# An antibody Fv against anti-sigma F factor

The binder covers a patch of β-strands on anti-sigma F factor from Bacillales, along with the adjoining loops and the end of a helix. The strands offer a mix of greasy and basic side chains, while the loops are rich in acidic ones. Every structure here is a computed model, and each gain, loss or tie is likewise an estimate rather than a measurement.

Target sequence: MKNKMQLQFTARSRNESFARVRVAAFVAQLDPTLDELTGNQTVVSEAVTNAIIHGYEENPDGMVYVSAAICDDGTVEITVRDEGKGIADIEEARQPSFTTKPELERAGMGFTIMENFMDDVEIQSQQESGTIIRLKKHLALKNALCN

Starting Fv: VH: QVQLQQSGPGLVKPSGTLSLTCAVSGASISSYAPWSWVRQSPGRGLEWIGGIRYTGAALYSPSLKSRVTMSVDQPKNQFSLHLTSVTAADTAVYYCARYQGNEHYWGQGTLVTVSS VL: DIQLTQSPSSLSVSVGDRVTITCRASQANEYYLAWYQQKPGKAPKLLLYAADDLQSGVPSRFSGSGSGTDFTLTISSLQPEDFATYYCQHLFGPHFFGGGTKVEIK

The two are predicted to dock like this:
Amino acid sequence: MKNKMQLQFTARSRNESFARVRVAAFVAQLDPTLDELTGNQTVVSEAVTNAIIHGYEENPDGMVYVSAAICDDGTVEITVRDEGKGIADIEEARQPSFTTKPELERAGMGFTIMENFMDDVEIQSQQESGTIIRLKKHLALKNALCN
Amino acid sequence: QVQLQQSGPGLVKPSGTLSLTCAVSGASISSYAPWSWVRQSPGRGLEWIGGIRYTGAALYSPSLKSRVTMSVDQPKNQFSLHLTSVTAADTAVYYCARYQGNEHYWGQGTLVTVSS
Amino acid sequence: DIQLTQSPSSLSVSVGDRVTITCRASQANEYYLAWYQQKPGKAPKLLLYAADDLQSGVPSRFSGSGSGTDFTLTISSLQPEDFATYYCQHLFGPHFFGGGTKVEIK
Repeated sequence: MKNKMQLQFTARSRNESFARVRVAAFVAQLDPTLDELTGNQTVVSEAVTNAIIHGYEENPDGMVYVSAAICDDGTVEITVRDEGKGIADIEEARQPSFTTKPELERAGMGFTIMENFMDDVEIQSQQESGTIIRLKKHLALKNALCN
Repeated sequence: QVQLQQSGPGLVKPSGTLSLTCAVSGASISSYAPWSWVRQSPGRGLEWIGGIRYTGAALYSPSLKSRVTMSVDQPKNQFSLHLTSVTAADTAVYYCARYQGNEHYWGQGTLVTVSS
Repeated sequence: DIQLTQSPSSLSVSVGDRVTITCRASQANEYYLAWYQQKPGKAPKLLLYAADDLQSGVPSRFSGSGSGTDFTLTISSLQPEDFATYYCQHLFGPHFFGGGTKVEIK
């Protein structure tokens, strides 16, 4: 069974720092390096800000969902999800949504920043359904088996 | 408590327009959740018709897109369905619904019969 | 377009049986996969959201699982009040429903 947490909160700017701190505290159970922890905080901040600002345009009734899972082998998985307007240029393709890096940078979504800190960044988005950002990192720590 | 109350005629003539309204209480129509319509023909499964956000942004089922429109009336806290050029195949129970995360609310249902 | 294939279309089962209903989707996202129970003459009732999140007030004999393209609703020990039709729905993009599964008690 994975060690797992879930948060949900309304799309208010002050909740970005709440989410960032809570996820960092959870990941800290794996004793990450300072650089690894800082990178985690940075990508959570970017992903949550995208949901609040770009997904919901700060509509206070919008909900942001954050989950994290950790394993003793150093695997960290983080998901940030909104039910907002989605990423507009994906609508043209009419496909399940993997957004390329240039599209995220044009939208101010910080994809380059997220890729700098994470081993894998996956984005699914549909107009008027929302956006899901999945982030994966393998921390550089002394290994134990995932239980 | 969020409640969805449907109103509208239960009988529509062929080639006419089916019009239904859903009044929302316990929540604002201006929430960012989609406001949806679903129908169910007698003895058949559920069919999603479409949904609209308070902004006017709408997504419709491809099979109905040419005949369906939806609207939001923010002052009245209501949303509406219009389906044109109806036939007997459009006879169904119509539900309005709201989806937000794990909060799913349904109207009481309105049987609309398309008959002369 | 996402297609939801729900199986079986019907079941004839006894009280106490374990019931399994499947929903296969070509492009599913588990966060938007919901399960409903519908009794005759009533609006559908949400059982599970996000594939496995049990709705408040729903008995613990109901559970969900799955990811990717294959999702399952399980009733661990069927009760007489569980006679109903069950639907899956995918709420990402068009909100299509599965075809339904009618559960009849022998």

HC and LC mark the binder's heavy and light chains, each numbered sequentially rather than by an antibody scheme. Residues without a chain label belong to the target.

## Around R81, E128 and Q124

The first candidate combines HC R53G with LC Y32E, and the predicted binding verdict is strongly unfavorable. In the starting design, HC R53 forms a salt bridge with E128 and hydrogen bonds to the backbone of E83, G84 and E128. LC Y32 lies against R81 and I132 and hydrogen bonds to R81 and the backbone of D82 and S129. Glycine has no side chain to offer, and glutamate, though it could pair with R81, lacks the ring. The variant cannot be placed reliably on the target, and the blame cannot be divided between the substitutions.

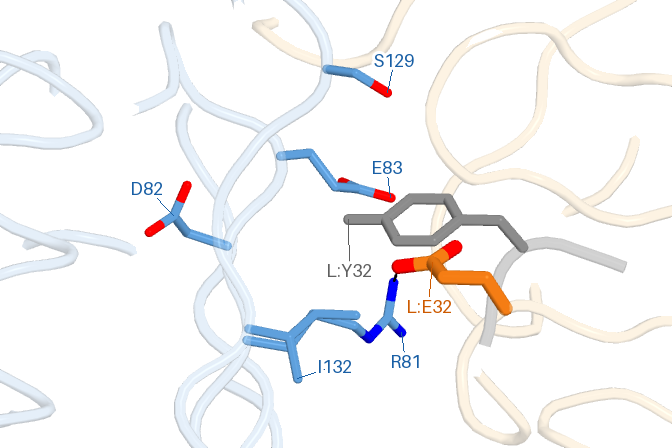
LC Y32E near target R81, D82, E83, S129 and I132, with the old side chain in gray, the new one in orange and target residues in blue. Only one of the repeated predictions is pictured each time, with dashes for its possible hydrogen bonds; the text goes by what most predictions agree on, which may be fewer bonds.

The LC N29H variant probably binds far less strongly than the starting design, according to the prediction. The asparagine, in CDR-L1, hydrogen bonds to Q124 and rests against I132. Histidine gives no trustworthy model of the complex, so it is only an inference that its bulkier ring fits poorly where the small amide sits.

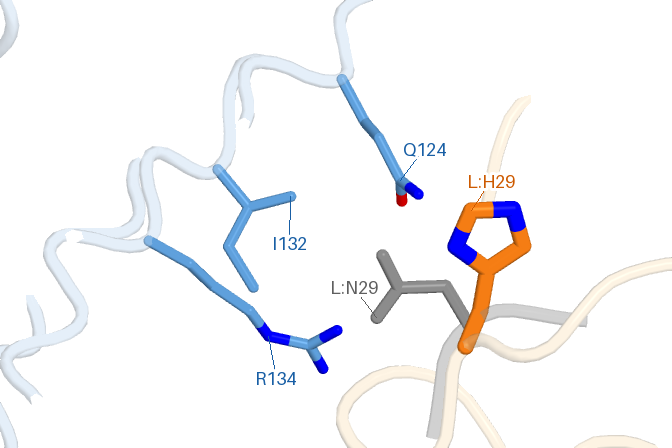
LC N29H beside target Q124, I132 and R134.

## The acidic loops and the strands beside them

Predicted affinity after HC A57R stands above that of the running best, still the starting design. Alanine at this CDR-H2 position simply leans on E128. Arginine reaches both E57 and E128 with salt bridges and lies along K85, while HC Y32 gains a hydrogen bond to E57. A long, positive side chain seems well matched to these acidic loops. The substitution is carried forward.

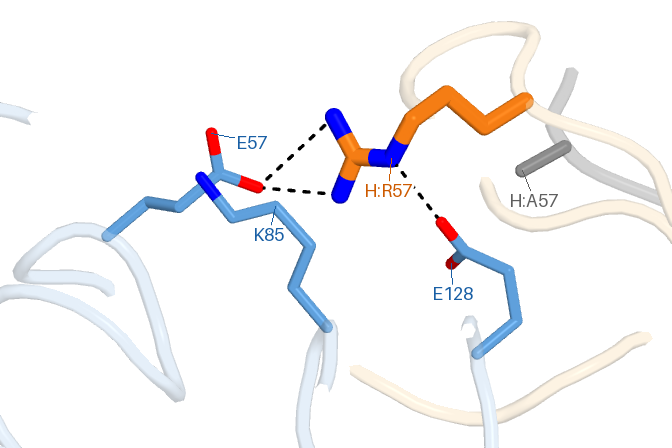
HC A57R with target E57, K85 and E128.

Modelled binding after LC Y31P deteriorates sharply. The CDR-L1 tyrosine covers R81 and I132, whereas proline reaches only R81. Nearby, LC N29 loses its hydrogen bond to Q124, and LC Y32 its bond to the S129 backbone. Proline probably both uncovers a greasy spot and distorts the loop, and a new contact between HC Q100 and M63 does not compensate.

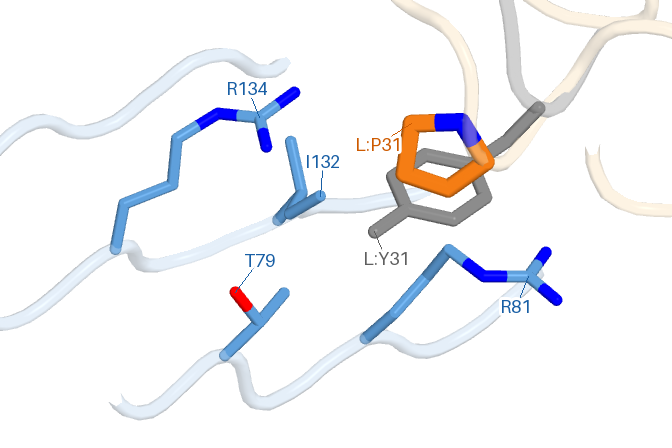
LC Y31P with target T79, R81, I132 and R134.

What HC R53Y is predicted to do, basically, is reduce binding drastically. The arginine's salt bridge to E128 and its bonds to the target backbone give way to a complex that cannot be modelled with confidence. Tyrosine is large but has neither the charge nor the fan of hydrogen bond donors. Unlike the first candidate, this one isolates the position and points to the arginine as an anchor.

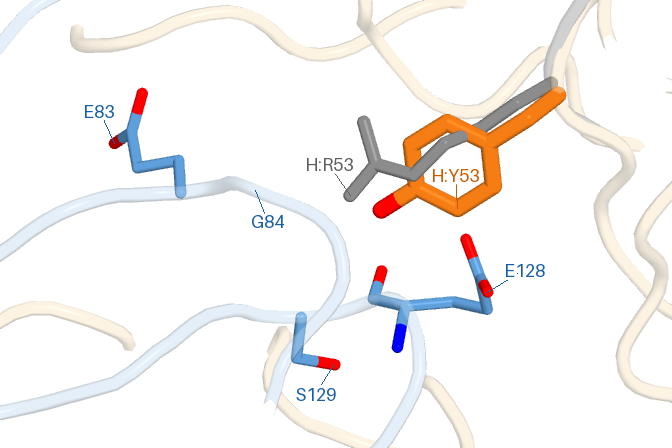
HC R53Y laid onto the earlier design's pose, with target E83, G84, E128 and S129.

## The CDR3 loops and their neighbors

LC L91F appears, by computation, to improve binding to the target. Leucine only grazes S129, while the phenylalanine version hydrogen bonds to it through its own backbone. LC Y32 also settles against S129, and framework residue LC Y49 gains hydrogen bonds to R81 and E83. The ring itself makes no evident target contact, so it may help by positioning the surrounding loops. This candidate becomes the running best.

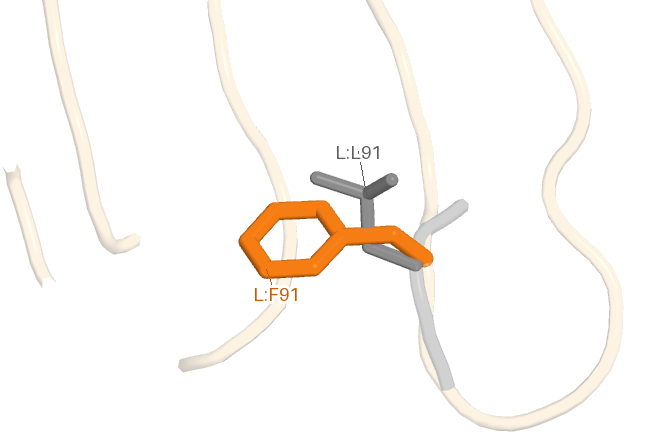
LC L91F, with no target residue close enough to be drawn.

Looking at HC Y54H together with HC Q100H, the computed verdict is neutral. HC Y54 hydrogen bonds to N59, which the shorter histidine only brushes. HC H100 keeps the glutamine's bond to the D61 backbone. The LC F91 bond to S129 also disappears, as does a contact between HC L59 and E128, suggesting some slack in these interactions. The running best is unchanged.

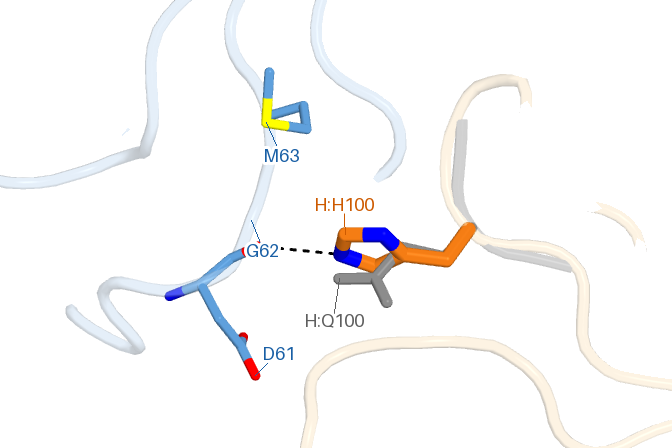
HC Q100H near target D61, G62 and M63.

The variant with HC R57S and LC D53N is expected to bind less strongly. Serine hydrogen bonds to E128 but gives up the arginine's salt bridges and its contact with K85. LC position 53 makes no lasting target contact as either residue. Hydrogen bonds from HC S30, HC Q100 and LC Y49 are lost too. The missing positive charge is the likelier cause, given the earlier gain from HC A57R, though the pair does not isolate it.

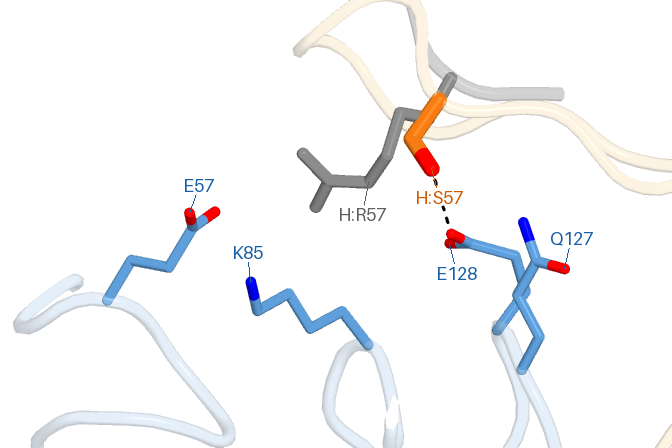
HC R57S with target E57, K85, Q127 and E128.

Predicted affinity after HC G101L stands far below that of the running best. This CDR-H3 glycine hydrogen bonds to E83 through its backbone, while leucine loses that bond and only skims R81. Farther off, HC S30 lets go of N59, HC Y32 loses its bond to E57, and HC R57 leaves K85. The added bulk probably prevents a close approach and shifts the heavy chain.

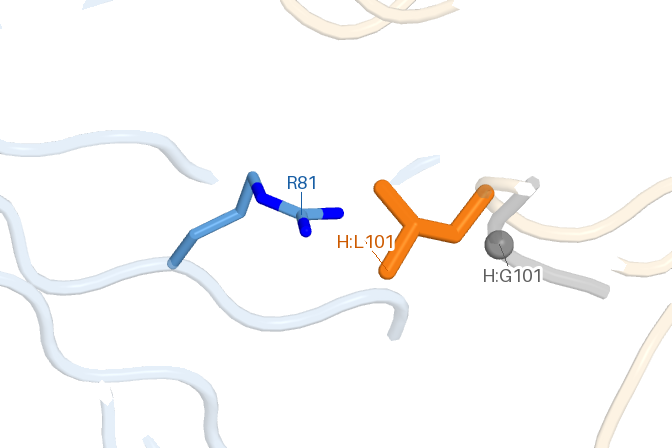
HC G101L near target R81, with the old binder laid onto the new pose.

Computed binding after LC D53T remains comparable. Neither side chain at this CDR-L2 position engages the target consistently. LC Y49 loses its bonds to R81 and E83, and HC Q100 its bond to D61, at no evident cost, so these look dispensable. The substitution is not kept.

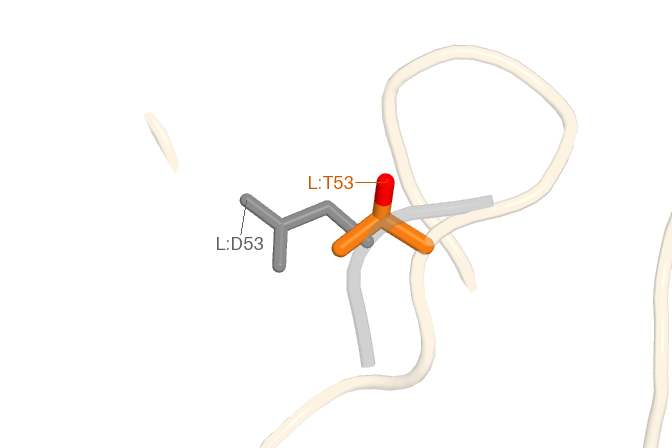
LC D53T, with no target residue near enough to be shown.

## Across the strands and along the loop rim

What HC P34F and LC Y31F do together, in the model, is boost binding. HC P34, in CDR-H1, has no stable target contact, whereas phenylalanine reaches E128. LC F31 covers T79, R81 and I132 just as the tyrosine does, so the hydroxyl seems unnecessary. HC R53 no longer presses against G84. The added contact with E128 is a plausible source of the gain, but neither substitution is tested alone. Both are carried forward.

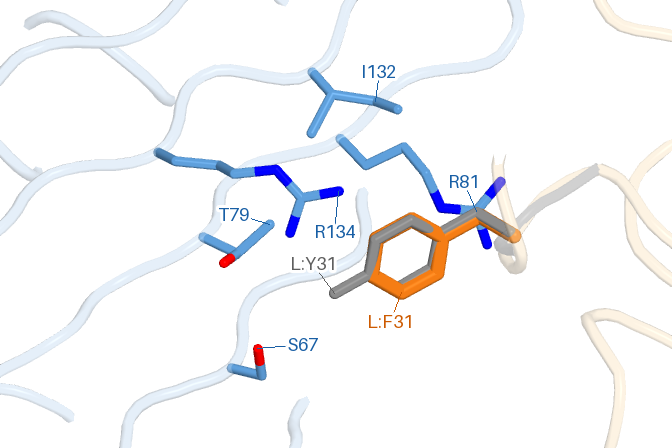
LC Y31F with target S67, T79, R81, I132 and R134.

The pairing of HC Y32Q and LC F31M appears to impair predicted binding. HC Y32 lies across Y56, E57, N59 and G84 and hydrogen bonds to E57. Glutamine keeps Y56, N59 and a backbone bond to D61, but trades E57 and G84 for packing against D61 and G62. Methionine holds R81 while losing T79 and I132. Each substitution swaps a broad ring for a flexible chain, and either could account for the drop.

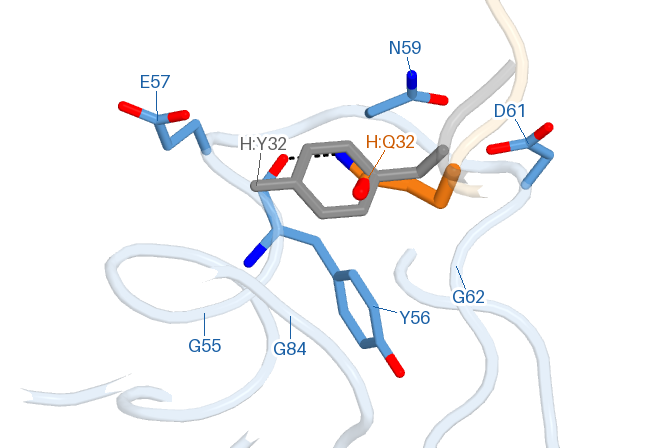
HC Y32Q among target G55, Y56, E57, N59, D61, G62 and G84.

For LC F92L, the modelled binding verdict is unfavorable. The CDR-L3 phenylalanine spans Q124, S125, Q126 and S129, while leucine retains only Q126 and S129. LC F31 also slips off T79, and LC Y32 off S129. Being greasy is apparently not enough here, and a flat ring seems to cover this polar stretch better.

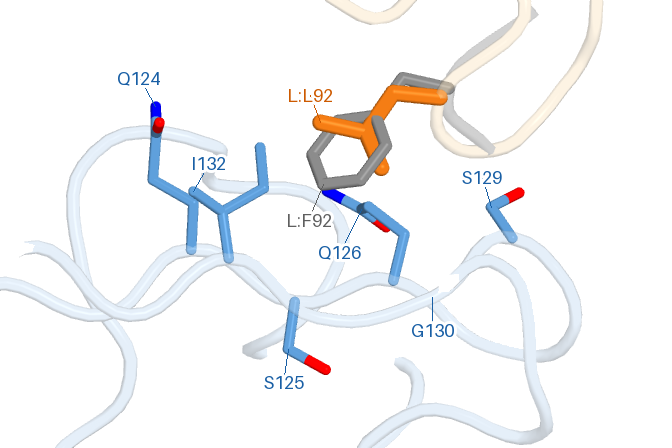
LC F92L with target Q124, S125, Q126, S129, G130 and I132.

The HC F34W variant is predicted to bind much less strongly. Tryptophan keeps the phenylalanine's contact with E128 and adds a hydrogen bond to its backbone, while LC Y32 gains a bond to R81 and LC F92 reaches I132. However, HC Y32 loses E57, and HC R53 loses its bond to the G84 backbone. The larger ring may be crowding these neighbors, although the contacts alone do not explain so large a fall.

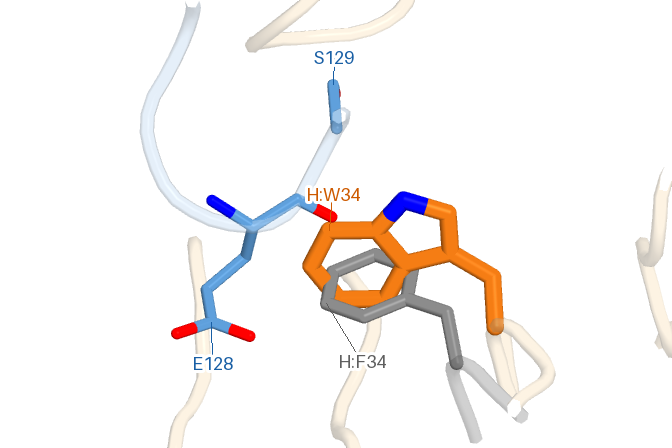
HC F34W beside target E128 and S129.

## The whole interface

The best design overall carries HC P34F, HC A57R, LC Y31F and LC L91F. Its interface is modelled with confidence, and its predicted binding is far better than that of the starting Fv.

Final Fv: VH: QVQLQQSGPGLVKPSGTLSLTCAVSGASISSYAFWSWVRQSPGRGLEWIGGIRYTGRALYSPSLKSRVTMSVDQPKNQFSLHLTSVTAADTAVYYCARYQGNEHYWGQGTLVTVSS VL: DIQLTQSPSSLSVSVGDRVTITCRASQANEFYLAWYQQKPGKAPKLLLYAADDLQSGVPSRFSGSGSGTDFTLTISSLQPEDFATYYCQHFFGPHFFGGGTKVEIK

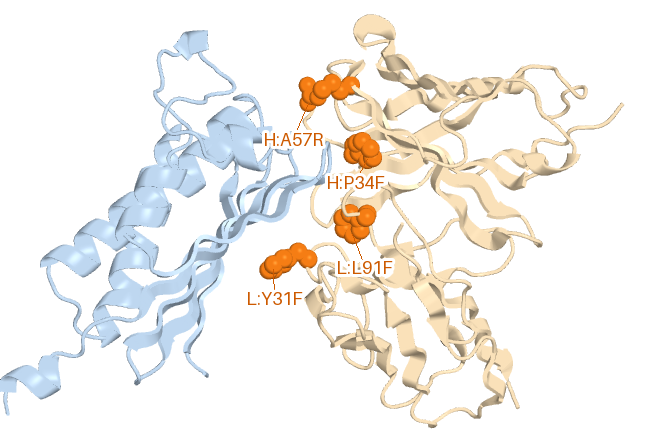
The final complex, with the target in pale blue, the binder in pale orange and side chains that differ from the start as orange spheres.

At the acidic loops, the predictions favor long, positive side chains: HC R53 against E128 and the nearby backbone, and HC R57 between E57 and E128. Over the strands they favor aromatic rings, with LC F31 on T79, R81 and I132, LC F92 on Q124 through S129, and LC F91 in support. HC Y32 and LC Y32 also look worth keeping, though each is changed only as part of a pair.

The same predictions favor staying compact, with glycine at HC 101, asparagine at LC 29 and nothing larger than phenylalanine at HC 34. They argue against proline at LC 31, leucine at LC 92 and removing either arginine. There appears to be more freedom at HC 54, HC 100 and LC 53.